# A nanobody against a bacterial cyclic nucleotide-binding domain

The starting design is a nanobody (VHH) of 115 residues, modelled against a cyclic nucleotide-binding domain-containing protein from Bacteria candidate phyla.

Target: MLRRRINNKNKMIQILKNIPFFSTLSDQDLQVIAEKVTMEYYPASYTLFNEGDPGDIMYIIKTGSAEVVRNNAIVATLGAGDFFGEMALVSDEPRNATLKITAEMEVLTLKKEDFRHLLETNANIASMVSYEVVKRVNEND

Starting nanobody: EVQLVESGGGLVQAGESLRLSCAASGSISSFLAAGWYRQPPGKQREGVAAISFIGIAQYAESVKGRFAISKANAKNTVYLQMNSLRPEDTAVYYCKVYKGFDAYWGQGTQVTVSS

The two are predicted to dock like this:
């Protein structure tokens, strides 16, 4: 497992711009997010977390793919631009599925407390997150 | 499993109002989003309104300015206030919530708007 923090904020801002999740935000808003996120790298076949694990991190996929496994069945597949672990934003409930990396993944991580603070202090970020969550509900039909 | 029970439908005349309720078996503060959908007679189900866990709402263009979605976490209930109802709003209305990778639906409540 390899973890690294992107030390160049300008490079992180450019990464964020290319992720659809963040595409409506200004450079100023992206800078605020860049100060809170960490880029992590996971090889194929890595299990990021298991069903029942505690979790307080949300993930946004830059590259790679993963399978969401619950009760030994694949219930979703995720790729670039997808997010997961977002239940950490609304509850302290354990992870409700296992997350298994299937192709090498670069992923942005955001801690629950940092994200909550962003939502409370930046209306544009709150609107973007609300829009993306609602959009996902409409697509999961 | 999450159970949802809609109520508040009925027969009304054009221009009148109704308030739909969706009671959830679990805490609605743990849902990422909730929404209302409707199926008009002989047509496909369509989205009406949705509200995220942040409390920001989105609406179908046909209902903007007339309908308002809200939630009351203490009552585990999602609401749809429907004002200035029109005959084309006639449909079965369904509540939907999103938790993790799962969506949960209610059984629906009939709204009929006569001219």
């Amino acid at each position: 497992m390899l973890r690294r923090r992107i030390n160049n904020k300008n490079k992180m801002i450019q990464i964020l711009k290319n992720i659809p999740f963040f595409s409506t935000l200004s450079d100023q808003d992206l800078q605020v997010i860049a100060e809170k996120v960490t880029m992590e790298y996971y090889p194929a076949s890595y299990t990021l977390f298991n069903e029942g694990d505690p979790g307080d991190i949300m993930y946004i996929i830059k590259t790679g793919s993963a399978e969401v496994v619950r009760n030994n069945a694949i219930v979703a597949t995720l790729g670039a631009g997808d997010f997961f672990g977002e239940m950490a934003l609304v509850s302290d409930e354990p992870r409700n599925a296992t997350l298994k990396i299937t192709a090498e993944m670069e992923v942005l991580t955001l801690k629950k407390e940092d994200f909550r603070h962003l939502l409370e202090t930046n209306a544009n970020i709150a609107s973007m997150v609300s829009y993306e969550v609602v959009k996902r509900v409409n697509e999961n039909d | 499993e999450v159970q949802l029970v809609e109520s508040g439908g009925g027969l009304v005349q054009a221009g009148e109002s109704l308030r739909l309720s969706c009671a959830a078996s679990g805490s609605i503060s743990s849902f990422l989003a909730a929404g209302w959908y409707r199926q008009p007679p002989g047509k496909q189900r369509e989205g009406v309104a949705a509200i995220s866990f942040i409390g920001i709402a989105q609406y179908a263009e046909s209902v903007k300015g007339r309908f308002a979605i809200s939630k009351a976490n203490a009552k585990n209930t999602v609401y749809l206030q429907m004002n200035s109802l029109r005959p084309e709003d006639t449909a079965v209305y369904y509540c939907k919530v999103y938790k993790g990778f799962d969506a949960y639906w209610g059984q629906g409540t009939q709204v009929t708007v006569s001219s």

Numbering runs sequentially along each chain, without an antibody numbering scheme. All structures and binding changes here come from computer prediction, and none is a laboratory measurement.

The binder's CDR2 lies against target helices bearing Val90, Leu119, Val129 and Ser130, while CDR1 meets target Glu86, Met87 and Val90. CDR3 reaches from target Arg136 and Val137 to the strands carrying Val68, Arg70 and Leu78. Each variant is built on, and compared with, the incumbent, the best design so far.

## The CDR3 loop

The first substitution is G100F, at a glycine that only grazes target Glu86, Met87 and Asn96. Predicted binding is much weaker, and no reliable bound arrangement emerges. A rigid aromatic ring is probably hard to accommodate here.

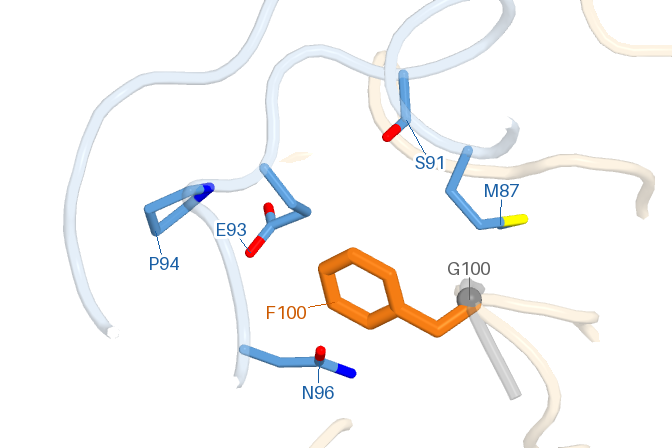
G100F near target Met87, Glu93 and Asn96, with the old side chain gray, the new one orange and target residues blue. Throughout, dashed lines are the polar contacts of just the one model drawn; a bond that most other predictions lack is treated as absent in the text.

A103S changes an alanine in marginal contact with target Asn140. The variant outperforms in silico and becomes the incumbent. Serine hydrogen-bonds to the backbone of Asn140, plausibly anchoring the loop with little added bulk. Binder Tyr98 and Gly100 also gain hydrogen bonds, to target Glu86 and Asn96 respectively.

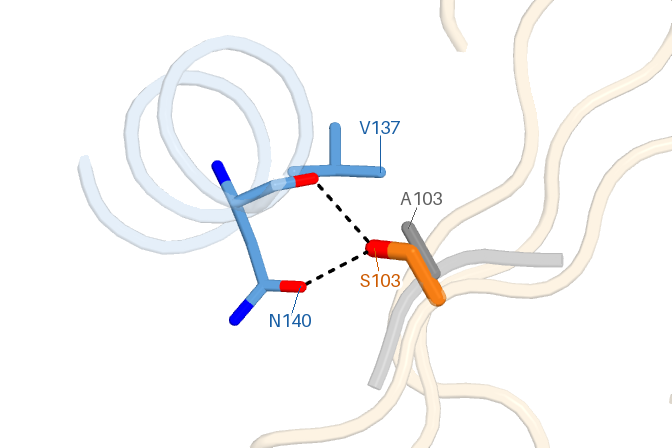
A103S beside target Val137 and Asn140.

G100E replaces the glycine, whose backbone now bonds to target Asn96. Predicted binding is about the same, so glycine stays. Glutamate keeps that bond, lies against target Met87 and hydrogen-bonds to the backbone of Gly85 and Glu86. Repulsion from Glu86, and the loss of binder Tyr98's bond to target Arg136, may cancel these gains.

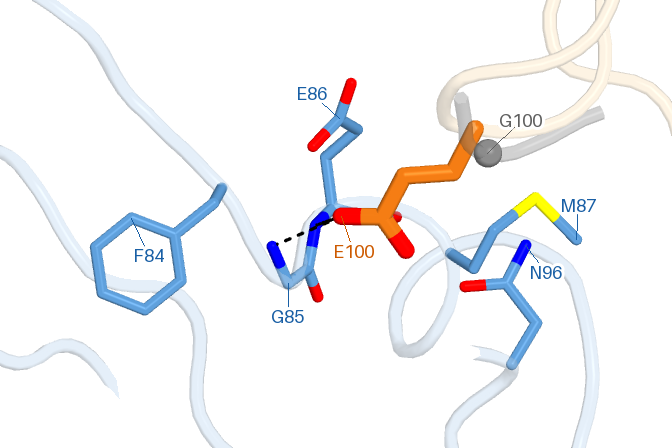
G100E among target Gly85, Glu86, Met87 and Asn96.

## Where the loops meet the helices

S52E and Y98P come together. Binder Ser52 hydrogen-bonds to target Ser130, while Tyr98 bonds to target Glu86 and Arg136 and rests against Val137 and Asn140. The pair is expected to hurt badly, and the model cannot place the binder with confidence. Glutamate may crowd the helix, or proline may distort CDR3; this variant cannot distinguish the two.

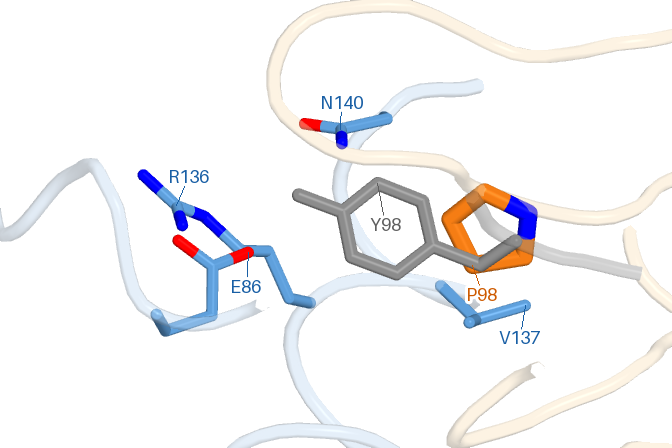
Y98P near target Glu86, Arg136, Val137 and Asn140.

In CDR1, S30G and L32V alter a serine that skims target Met87, Val90 and Glu93, and a leucine seated against Glu86, Met87 and Val90. The variant performs comparably in silico and is not kept. Glycine makes no lasting contact, while valine trades target Val90 for Val133, perhaps an even exchange of hydrophobic surface.

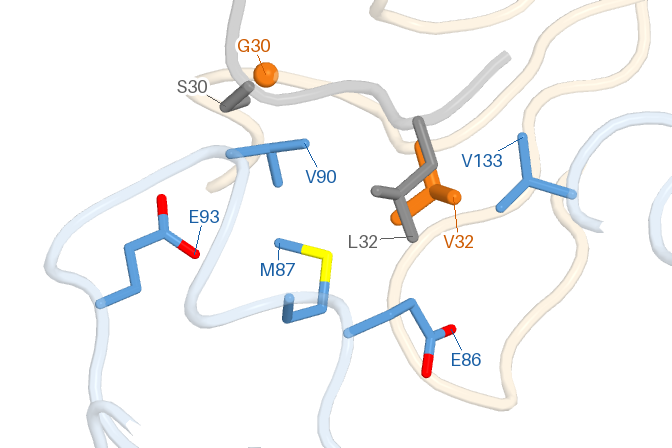
L32V and S30G with target Glu86, Met87, Val90, Glu93 and Val133.

The next variant combines Y98L and F101H. Binder Tyr98 bridges target Glu86 and Arg136, and Phe101 contacts target Val68 and Phe84. Predicted binding is stronger, and both substitutions are carried forward. Leucine gives up tyrosine's hydrogen bonds but still lies against target Arg136, Val137 and Asn140. Histidine adds contacts with target Ala76 and Leu78 and hydrogen-bonds to Arg136 and the backbone of Phe83. A ring with polar nitrogens seems suited to this partly hydrophobic pocket, although neither substitution is tested alone.

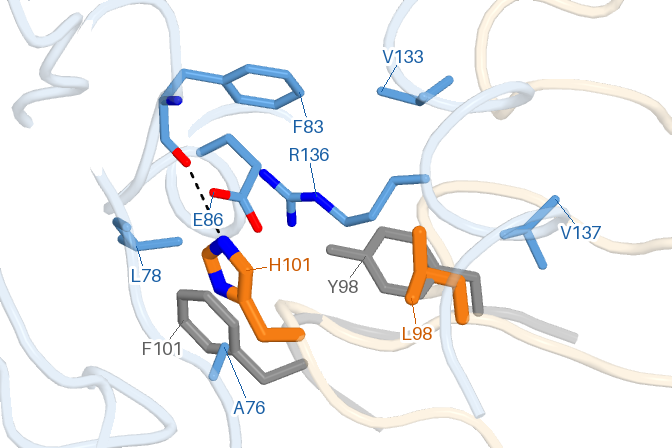
F101H and Y98L with target Ala76, Leu78, Phe83, Arg136 and Val137.

## CDR2 and the target's strand edge

F53M and Q58N affect a phenylalanine nestled among target Val90, Leu119, Val129 and Val133, and a glutamine resting on Val134. The variant underperforms in silico. Methionine retains only Val90 and Val133, asparagine hardly reaches Val134, and binder Ile54 loses target Val129. Poorer filling of the hydrophobic patch is a likely cause, though the two effects are not separated.

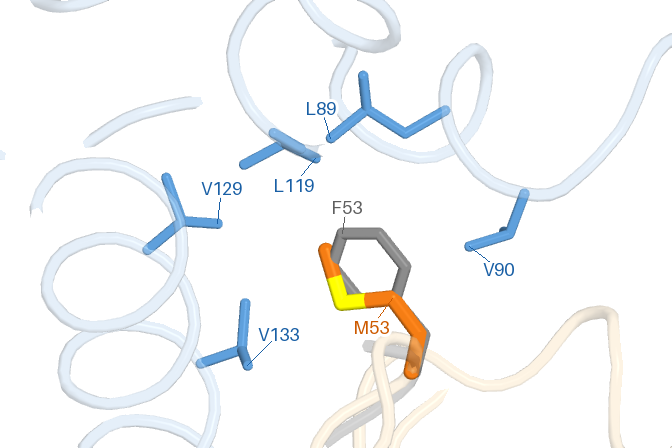
F53M among target Val90, Leu119, Val129 and Val133.

I54L and D102E follow. Binder Ile54 covers target Leu119, Ala126 and Val129, while Asp102 forms a salt bridge with target Arg70 and touches Val75. The pair is expected to help and joins the incumbent. Leucine keeps the same partners, and glutamate preserves the salt bridge while also lying along Arg70. Binder Ser103 recovers its bond to the backbone of target Asn140. Longer reach at 102 or a better shape at 54 could account for the gain.

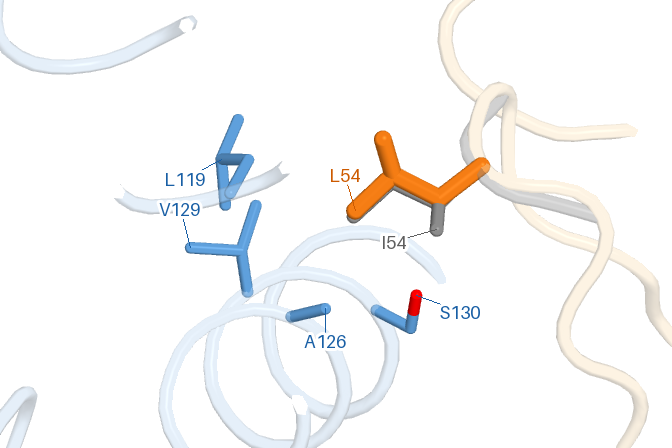
I54L against target Leu119, Ala126, Val129 and Ser130.

S52Y replaces the binder serine bonded to target Ser130. Predicted binding is far weaker. Tyrosine loses that bond and lies against target Val133 and Val134, while binder Leu32 and Ala33 both lose contact with Val133. The large ring apparently displaces CDR1, suggesting that this position needs a small side chain.

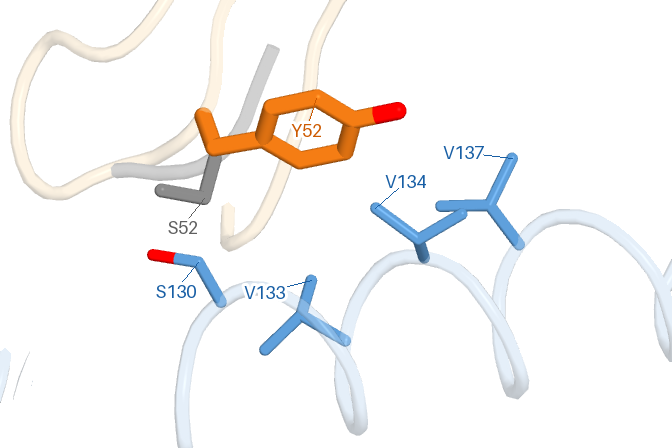
S52Y near target Ser130, Val133, Val134 and Val137.

## Around target Glu86 and Arg136

L32M exchanges a leucine that contacts target Glu86, Met87, Val90 and Val133. The substitution is expected to hurt. Methionine touches the same residues, so the contacts do not explain the result.

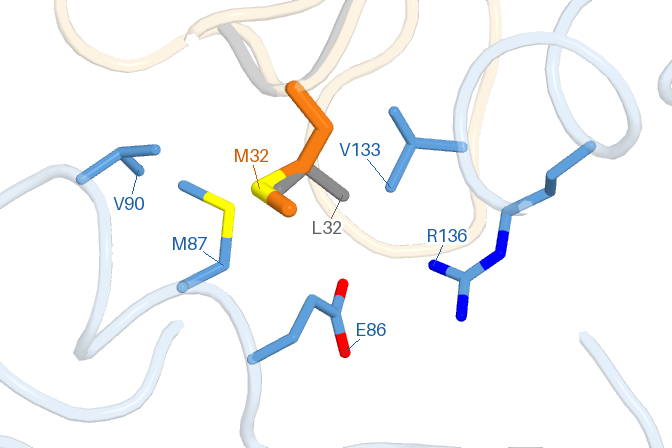
L32M with target Glu86, Met87, Val90 and Val133.

G100D alters the glycine, whose backbone in this incumbent bonds to target Arg136. This variant underperforms in silico. Aspartate keeps the bond and touches target Met87 and Asn96, but sits near the like-charged Glu86, and binder His101 loses target Phe84. Unlike the glutamate tried earlier, it makes no bonds to the target's Gly85 and Glu86 backbone, which may leave the repulsion uncompensated.

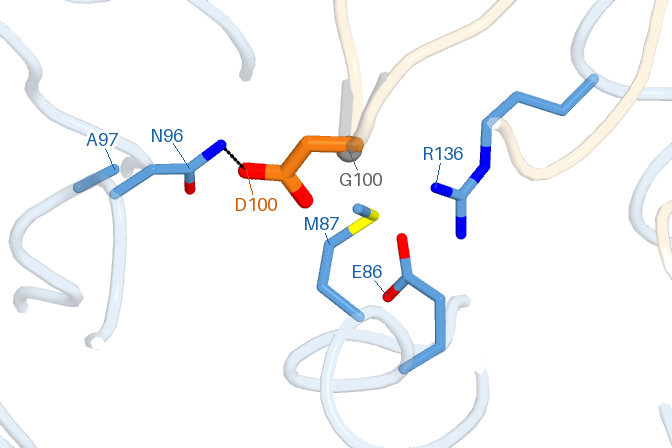
G100D near target Glu86, Met87, Asn96 and Arg136.

L98V shortens the side chain lying on target Arg136 and Val137. Predicted binding is essentially unchanged, and leucine is retained. Valine keeps both contacts while neighbouring ones rearrange, so either aliphatic residue appears adequate.

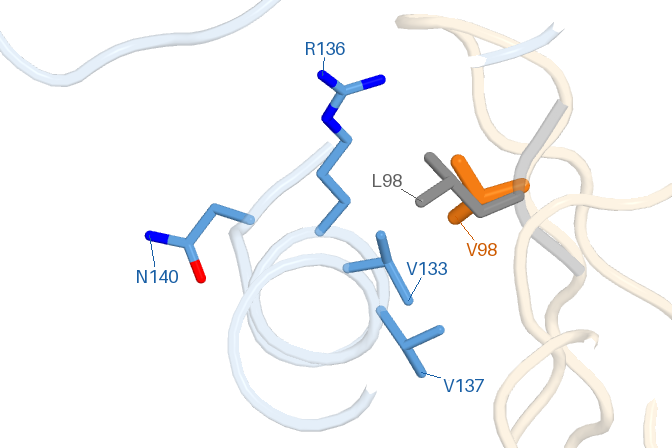
L98V beside target Val133, Arg136, Val137 and Asn140.

L32I is paired with I51Y. Binder Leu32 spans target Glu86, Met87, Val90 and Val133, whereas Ile51 only brushes Val134. Predicted binding is weaker. Isoleucine loses Met87, tyrosine adds no contact, and binder Ser103 loses its bond to the backbone of target Asn140. Altered branching at 32 or extra bulk at 51 may be responsible.

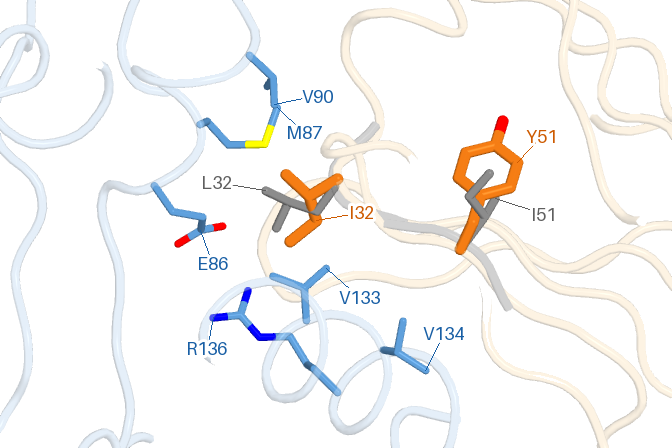
L32I and I51Y with target Met87, Val90, Val133 and Val134.

## Along the target's terminal helix

L54G and L98R replace two leucines, one against target Leu119, Ala126 and Val129, the other against Arg136 and Val137. The variant underperforms severely in silico, with no dependable docked structure. Glycine removes a hydrophobic side chain, and arginine would bring positive charge near Arg136; either could be disruptive.

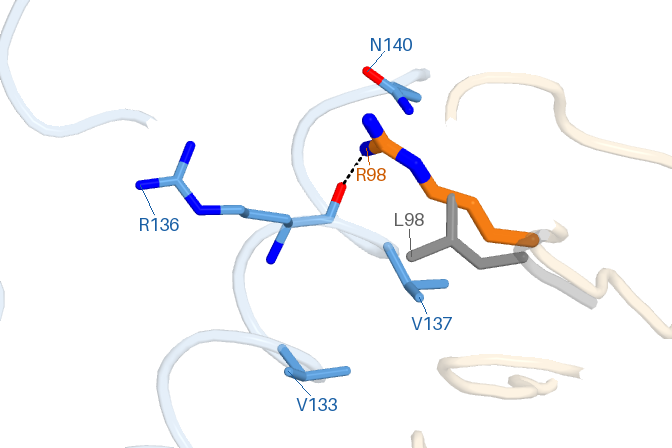
L98R near target Val133, Arg136, Val137 and Asn140.

Q58A trims a glutamine that leans on target Tyr131 and Val134. Predicted binding holds about level, and the incumbent stands. Alanine scarcely meets Val134, and binder Lys96 loses its salt bridge to target Asp141. Glutamine's contacts thus seem dispensable, which points tentatively to F53M in the earlier pairing with Q58N.

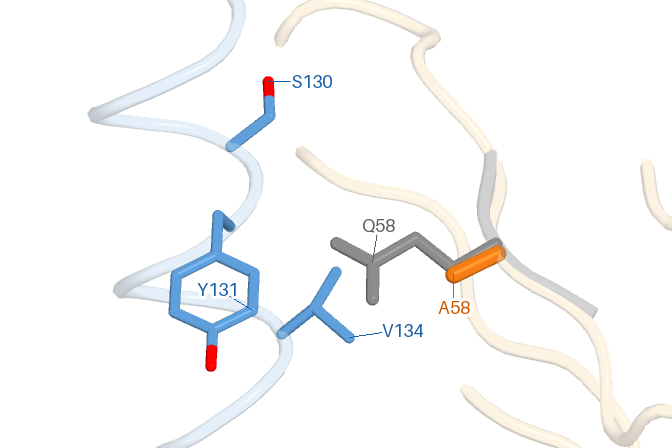
Q58A near target Ser130, Tyr131 and Val134.

K96P and E102M remove two charges. Binder Lys96 pairs with target Asp141 and bonds to the backbone of Val137 and Asn140, while Glu102 pairs with target Arg70. Together they are expected to hurt. Proline retains only contact with Val137, methionine only with Val75, and binder Ser103 loses its bonds to target Asn140. Dismantling this polar network probably explains the decline, though each substitution's share is unknown.

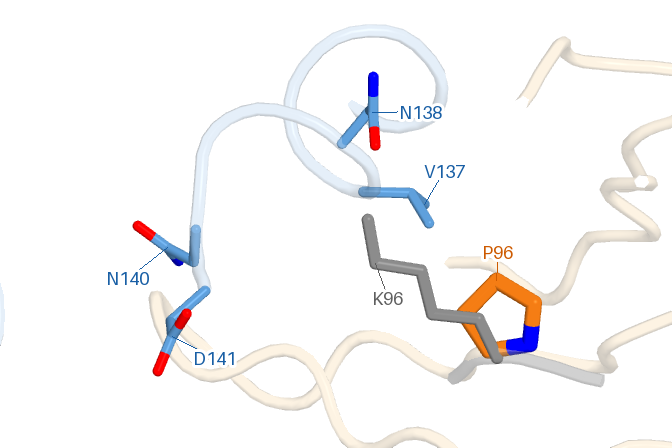
K96P beside target Val137, Asn138, Asn140 and Asp141.

## What the target wants from a binder

The best design carries I54L, Y98L, F101H, D102E and A103S. Its interface is modelled with confidence, and its predicted binding is much stronger than that of the starting design.

Final nanobody: EVQLVESGGGLVQAGESLRLSCAASGSISSFLAAGWYRQPPGKQREGVAAISFLGIAQYAESVKGRFAISKANAKNTVYLQMNSLRPEDTAVYYCKVLKGHESYWGQGTQVTVSS

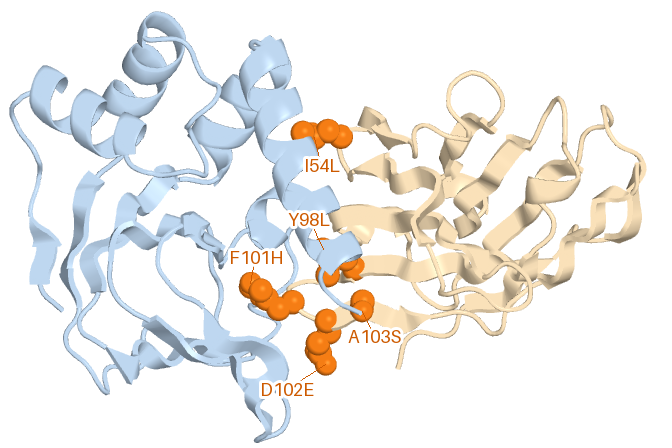
The final complex, with the target pale blue, the binder pale orange and side chains that differ from the start as orange spheres.

The predictions favor hydrophobic coverage of the target's helices by binder Leu32, Phe53 and Leu54, with leucine or valine at 98 against target Arg136 and Val137. Binder position 52 suits a small residue that can hydrogen-bond to target Ser130, whereas position 58 tolerates alanine.

In CDR3, they favor complementary polar groups: Lys96 facing target Asp141, Glu102 facing target Arg70, Ser103 bonding to target Asn140, and His101 in the pocket bounded by target Val68, Phe84 and Arg136. Glycine suffices at binder position 100, where glutamate brings no gain.

They disfavor tyrosine at binder position 52, phenylalanine or aspartate at 100, and methionine at 32. On the less direct evidence of paired substitutions, they also argue against thinning the hydrophobic contacts at 53 and 54, putting proline or arginine at 98, and stripping the charges from 96 and 102.